# Designing a minibinder for a polymer-forming cytoskeletal protein

A methionine sits in a loop at the middle of this site, with a second methionine nearby and polar and charged residues around them. The target is a polymer-forming cytoskeletal protein from Pseudomonadota, and the 74-residue minibinder meets it mainly through two strands and a helix. Nothing here is measured: all structures and effects on binding are predicted.

Target sequence: MSKSSVFINGVVVSGGRNIRIHGGRIIVDGQDVTPDTKVITVEVHGDVDRLEAEVCDSIVVHGSARDVATQSGDVTCGDVHGSVQTMSGDVRCGNVLGNVKTMSGDVRKA

Starting binder: GVLIELYRDREGRLRLNVSRRVRERGSGEYRELEEEAVVDSPEIAYEIIRRLMRRLREKLSPEEYRRIRIRIRV

This is the structural model for those sequences.
Amino acid sequence: MSKSSVFINGVVVSGGRNIRIHGGRIIVDGQDVTPDTKVITVEVHGDVDRLEAEVCDSIVVHGSARDVATQSGDVTCGDVHGSVQTMSGDVRCGNVLGNVKTMSGDVRKA
Amino acid sequence: GVLIELYRDREGRLRLNVSRRVRERGSGEYRELEEEAVVDSPEIAYEIIRRLMRRLREKLSPEEYRRIRIRIRV
């Protein structure tokens, strides 16, 4: 599997496949890659395994994901090979092979 | 209705729990949805709640929206 490149506000900061946004920090494959500036967008070129977002404005994955979980971040990605879970964040994605669970967020298939 | 609870568990972790009773189309039966997450700080929890309330206002009738209960026990 090829490595994915993670961009924050248009600037590459890391490679990795497991992305967690928690407490205002961005952790990629266990490494804190949070910039000194306010994070508005996170963009991944490639596939991710797990994407977790507590609060974020926008996350875009140009490949597929295994699992996607968000409380309040909006996510766009390709197919999801596992599950999608959101409280109020919107998810635009391809096919979801597992379950979709949402409280009030929209999950839209492209 | 909808119940939003923010509380600390026995280990001091901040938890946000959201439950919602939803009428299933076609059958008339009710289904209860529940989500719970550990959140990092009260500030983040309040941001999540604000965004959730905005979305619920879009999805619920005015009467249902007025019946939302928020309990904060921190």

Each variant is compared with its parent, the best design so far. Replacements are always in the binder.

## I44L, I48L and R51Q

Should I44L with I48L and R51Q count as a gain-of-binding variant? No, predicted binding falls sharply. In the parent's helix, I44 rests against target G23 and E54, I48 against V55 and Q71, and R51 forms a salt bridge with D57. Glutamine lacks that charge and leucine branches differently from isoleucine, but the variant has no reliable docked structure to show which matters.

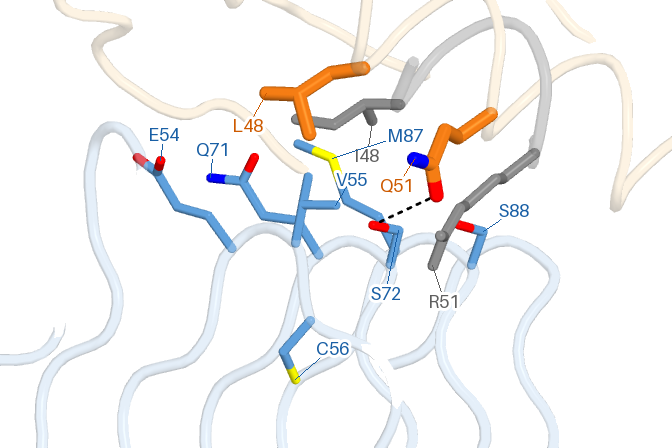
R51Q and I48L near target V55, Q71 and S72, with old side chains gray, new ones orange and target residues blue. Only one of the repeated predictions is pictured each time, with dashes for its possible hydrogen bonds; a bond that most other predictions lack is treated as absent in the text.

## I48S

Does I48S help the binder stick? No, it is predicted to bind much worse, with no dependable placement. Small, polar serine probably cannot cover target V55 and Q71 as isoleucine does.

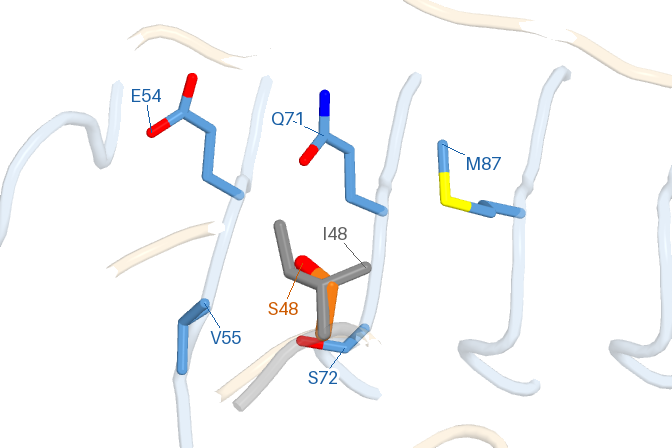
I48S beside target V55 and Q71.

## I44K

What is I44K likely to do to binding? It is expected to diminish it greatly, and the docking becomes uncertain. Lysine might seem a partner for target E54, but the close fit of a nonpolar side chain against G23 apparently matters more.

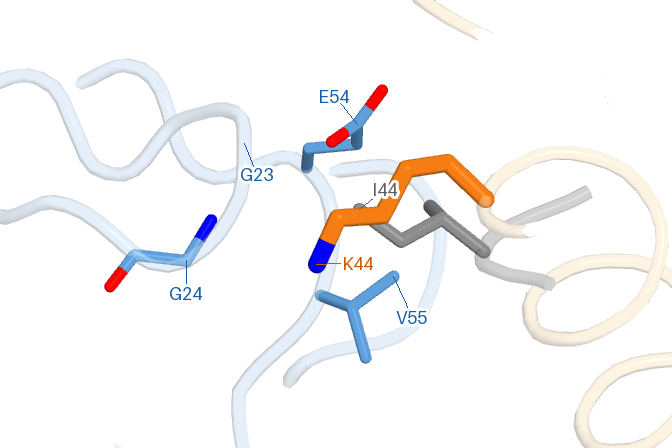
I44K beside target G23 and E54.

## E35S, R51L and R55Y

Is E35S with R51L and R55Y a gain-of-binding variant? No, it loses heavily in the prediction. These replacements remove the partners in salt bridges to target K101, D57 and D90, respectively. No credible complex emerges, and their effects cannot be separated.

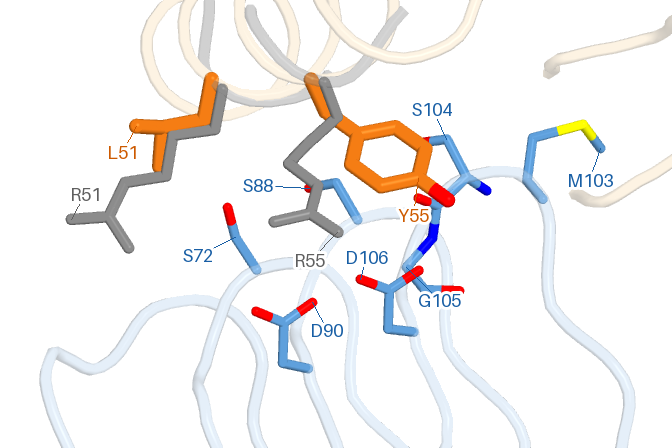
R55Y and R51L overlaid on the parent's pose near target S72, S88 and D90.

## D40R, I44S and R55Y

Do D40R, I44S and R55Y improve the binder's hold? No, modelled binding is far worse, without a trustworthy pose. The variant reverses the charge of a loop residue that hydrogen-bonds to target H22, shrinks the side chain against G23, and removes the charge facing D90. Any of these could contribute.

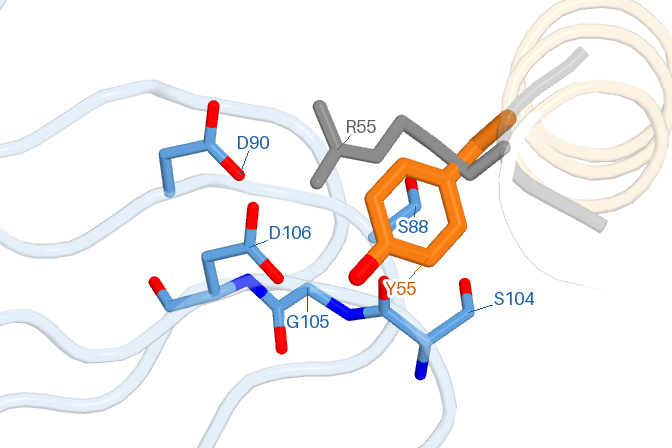
R55Y overlaid on the parent's pose near target S88, D90 and D106.

## E35I

How is E35I likely to affect binding? It is predicted to enhance it greatly. On the binder's third strand, E35 hydrogen-bonds to target Q85 and pairs with K101, but also lies against M87 and M103. Isoleucine gives up the polar bonds, keeps touching all those residues and reaches T102. A branched, nonpolar side chain favors strands and probably suits the methionines better than a charged one.

Elsewhere, binder D40 loses its hydrogen bond to target H22, and binder R51 its salt bridge to D57. This variant becomes the parent.

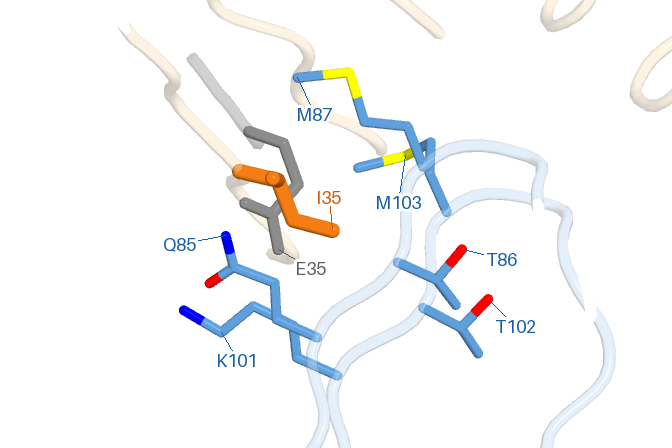
E35I among target Q85, M87, K101, T102 and M103.

## R20F, E34P and V38K

Should R20F with E34P and V38K be considered a gain? No, computed binding drops steeply, leaving no convincing pose. Phenylalanine cannot make binder R20's hydrogen bond to the backbone of target M103. Proline lacks an amide hydrogen and may disrupt E34's backbone bond to target K101, while V38 only grazes the target. No single cause is isolated.

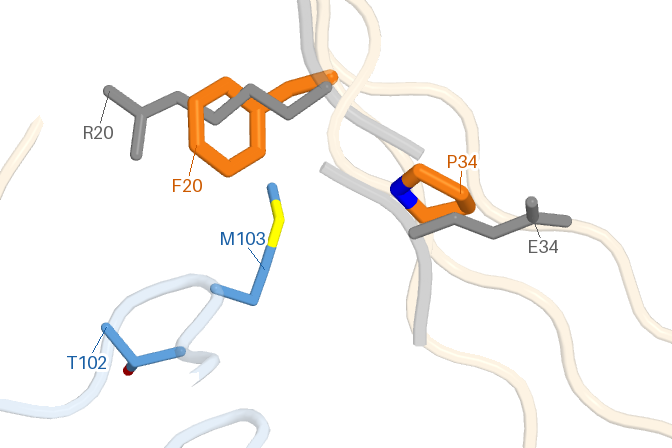
R20F and E34P near target T102 and M103.

## E29G

Does E29G make the binder stick better? No, predicted binding stays roughly where it was. Neither side chain at this third-strand position keeps a lasting contact with the target. The parent is retained.

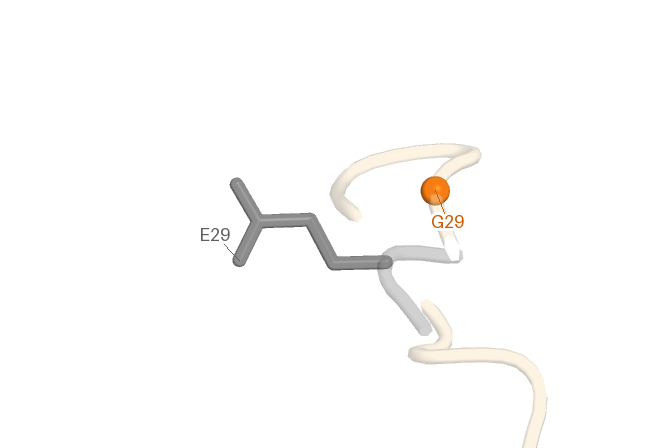
E29G, with no target residue close enough to draw.

## E34L, V39M and D40V

What are E34L, V39M and D40V likely to do? They are expected to diminish binding. L34 keeps the backbone bond to target K101, and position 39 stays marginal. V40 still touches target H22 and G23 but loses the backbone bond to E54. Binder R20's bond to M103 and A37's contact with Q71 also disappear, suggesting a looser fit overall.

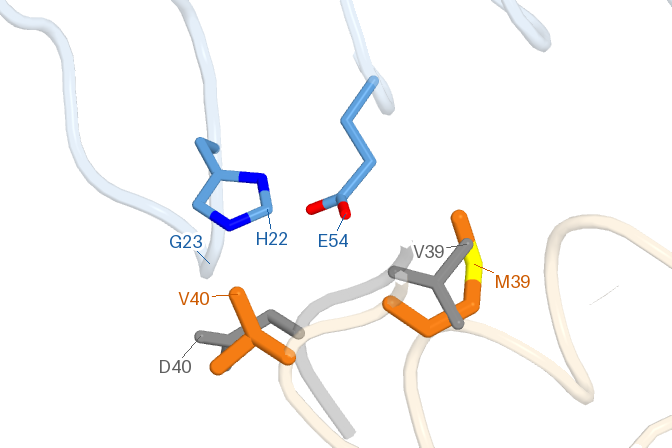
D40V and V39M near target H22, G23 and E54.

## I35N

Is I35N a gain-of-binding variant? No, it is predicted to lose much of its binding. Asparagine still touches target M87 and M103 but lets go of Q85, K101 and T102. Binder R51 regains its salt bridge to D57, which does not compensate. As with glutamate, a polar side chain seems a poorer match here than isoleucine.

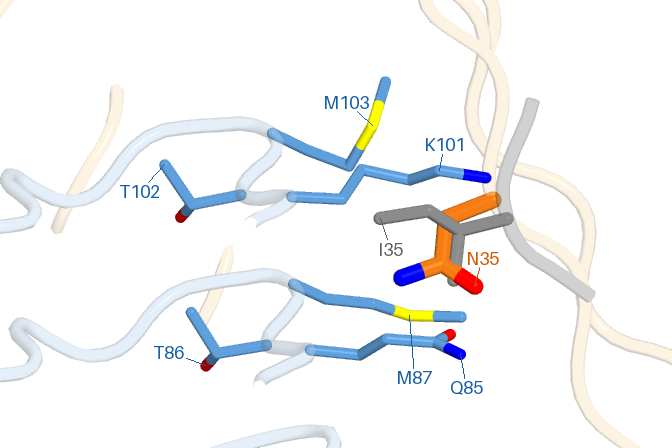
I35N among target Q85, M87, K101 and M103.

## I35N, I48R and R55N

Does I35N combined with I48R and R55N tighten binding? No, the prediction is far worse, and the binder's placement is unresolved. I35N is already costly alone. In addition, I48R puts a charge against target V55, and R55N removes salt bridges to D90 and D106.

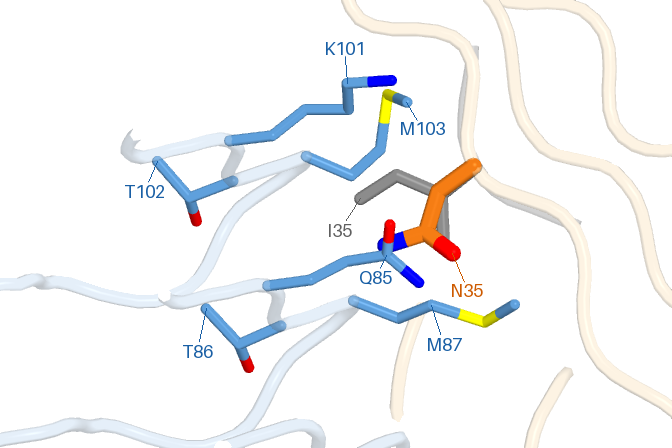
I35N overlaid on the parent's pose near target M87, K101 and M103.

## L16K, V38M and R51E

What should we expect from L16K, V38M and R51E? Modelled binding is greatly diminished, with no reliable complex. L16K introduces a charge beside target M87, V38M enlarges a marginal residue, and R51E reverses the charge of a residue that hydrogen-bonds to target S72. Either charge change is a plausible cause.

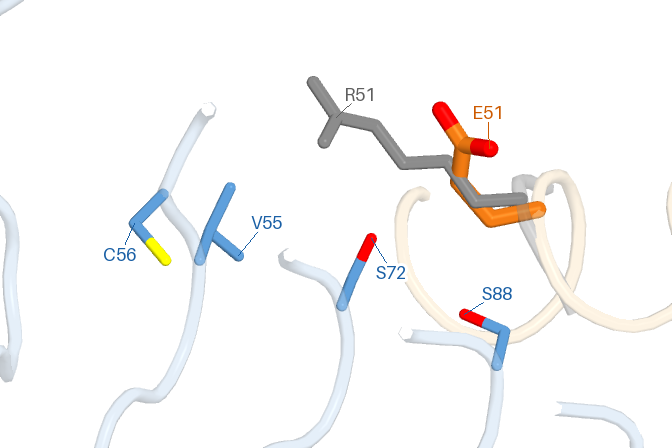
R51E overlaid on the parent's pose near target V55, S72 and S88.

## L16Y, V38E and R51Y

Should L16Y with V38E and R51Y count as a gain? Yes, it gains predicted binding. On the second strand, Y16 keeps leucine's contact with target M87 and also touches and hydrogen-bonds to Q71, using both its ring and its polar tip. Where valine hardly reaches the target, E38 forms a salt bridge with target R20, leans on H22 and bonds through its backbone to Q71.

Y51 trades a hydrogen bond to target S72 for contact with S72 and S88, while binder L52 moves from S88 to M87. The credit cannot be divided, and all three replacements pass into the new parent.

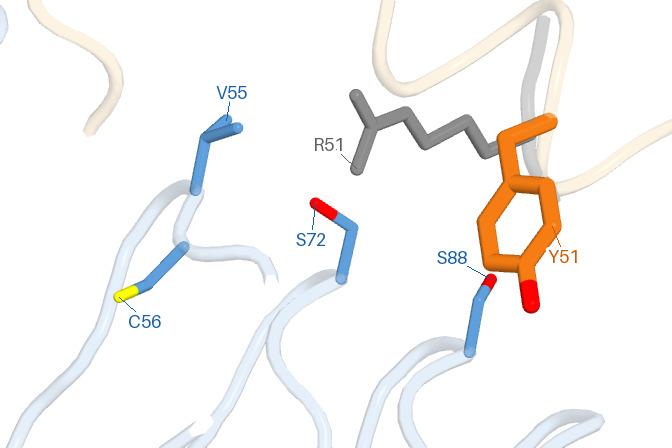
R51Y near target V55, S72 and S88.

## L33W

Does L33W strengthen the binder's hold? No, predicted binding is much worse and the pose is uncertain. L33 fits against target K101 and M103, where tryptophan is probably too bulky.

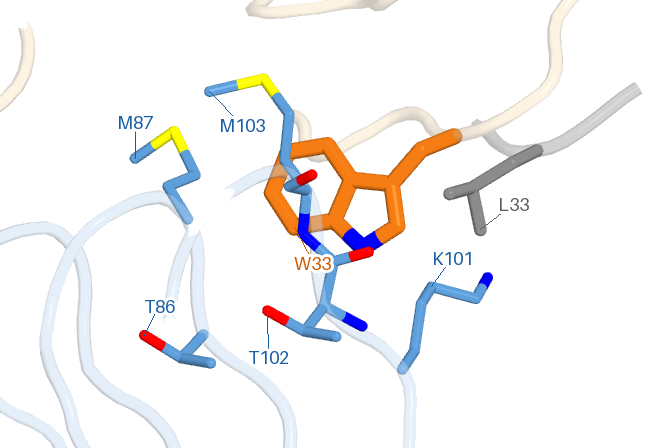
L33W near target M87, K101 and M103.

## E36K, E38A and L52I

What are E36K, E38A and L52I likely to do to binding? They are expected to diminish it sharply, and no dependable docking remains. Alanine cannot pair with target R20, and L52I reshapes a contact with M87. These seem likelier causes than E36K, since E36 only brushes target Q85, but none is tested alone.

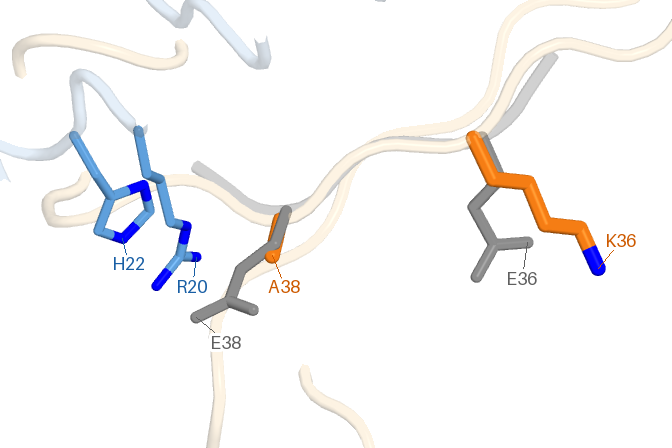
E38A and E36K overlaid on the parent's pose near target R20 and H22.

## Y16L, I35L and Y51R

Is Y16L with I35L and Y51R a gain-of-binding variant? No, it loses binding in the prediction. L16 keeps target M87 but gives up Q71, and L35 exchanges T102 for T86. R51 gains a salt bridge to target D74 and a bond to the backbone of S72. Although unchanged, binder E38 loses its contacts with target R20, H22 and Q71, so it may depend on the surrounding fit.

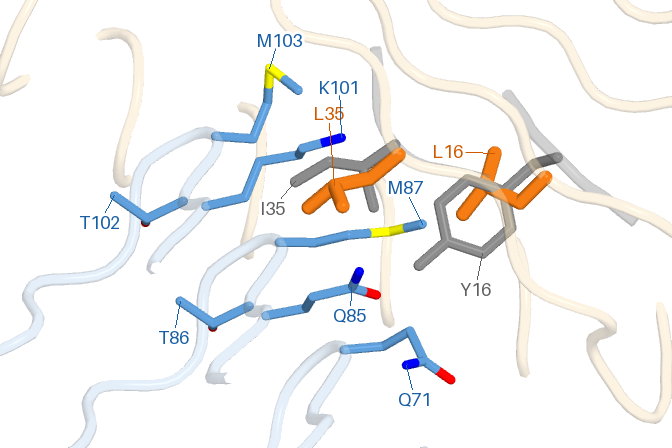
I35L and Y16L near target Q71, M87 and M103.

## V18I, R20Y and E38T

Do V18I, R20Y and E38T make the binder stick better? No, computed binding is far worse. I18 loses target M103, Y20 touches both methionines but lacks the bond to M103's backbone, and T38 gives up the contacts with target R20, H22 and Q71. The binder shifts, pulling its Y16 away from Q71 and M87, so the damage appears spread across the interface.

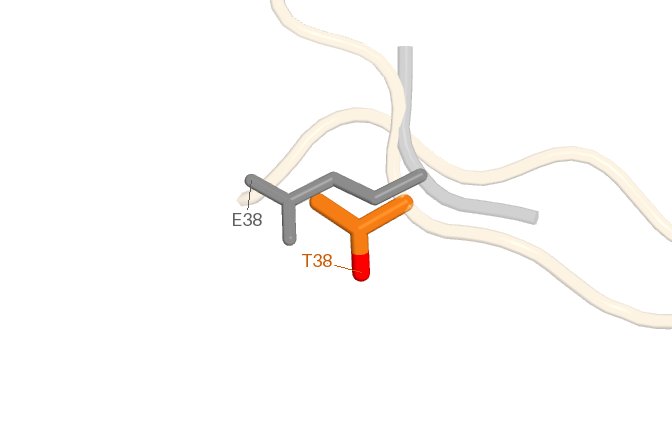
E38T with the parent laid onto the variant's pose and no target residue close enough to draw.

## What this target wants

The best design carries L16Y, E35I, V38E and R51Y. It is predicted to bind far better than the starting binder, with a confidently modelled interface.

Final binder: GVLIELYRDREGRLRYNVSRRVRERGSGEYRELEIEAEVDSPEIAYEIIRYLMRRLREKLSPEEYRRIRIRIRV

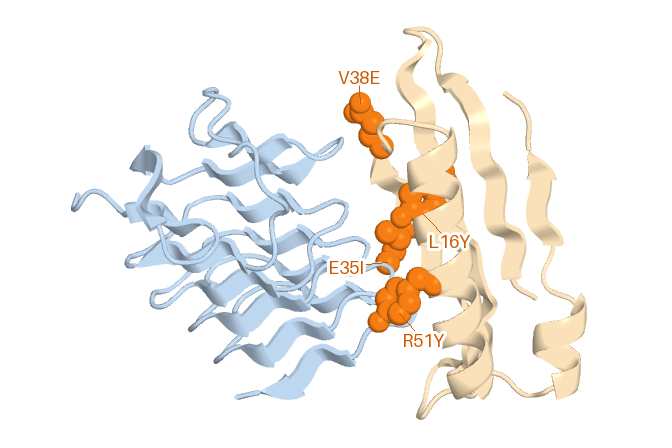
The final complex, with the target pale blue, the binder pale orange and the changed side chains as orange spheres.

The predictions favor nonpolar cover for target M87 and M103, supplied by binder V18, L33, I35 and L52. Isoleucine at 35 has the clearest support, outperforming both glutamate and asparagine. The helix does well with I44 against target G23 and I48 against V55.

Around this core, the predictions favor Y16, E38 and Y51 as a set, meeting target Q71, R20 and S72/S88, respectively. The best design also keeps basic R55 and K59 facing the target's D90/D106 patch, and hydrogen bonds from binder R20, E34 and D40, though none is tested singly.

The models argue most directly against asparagine at binder position 35, lysine at 44, serine at 48 and tryptophan at 33. A well-fitted nonpolar contact can be worth more here than a salt bridge.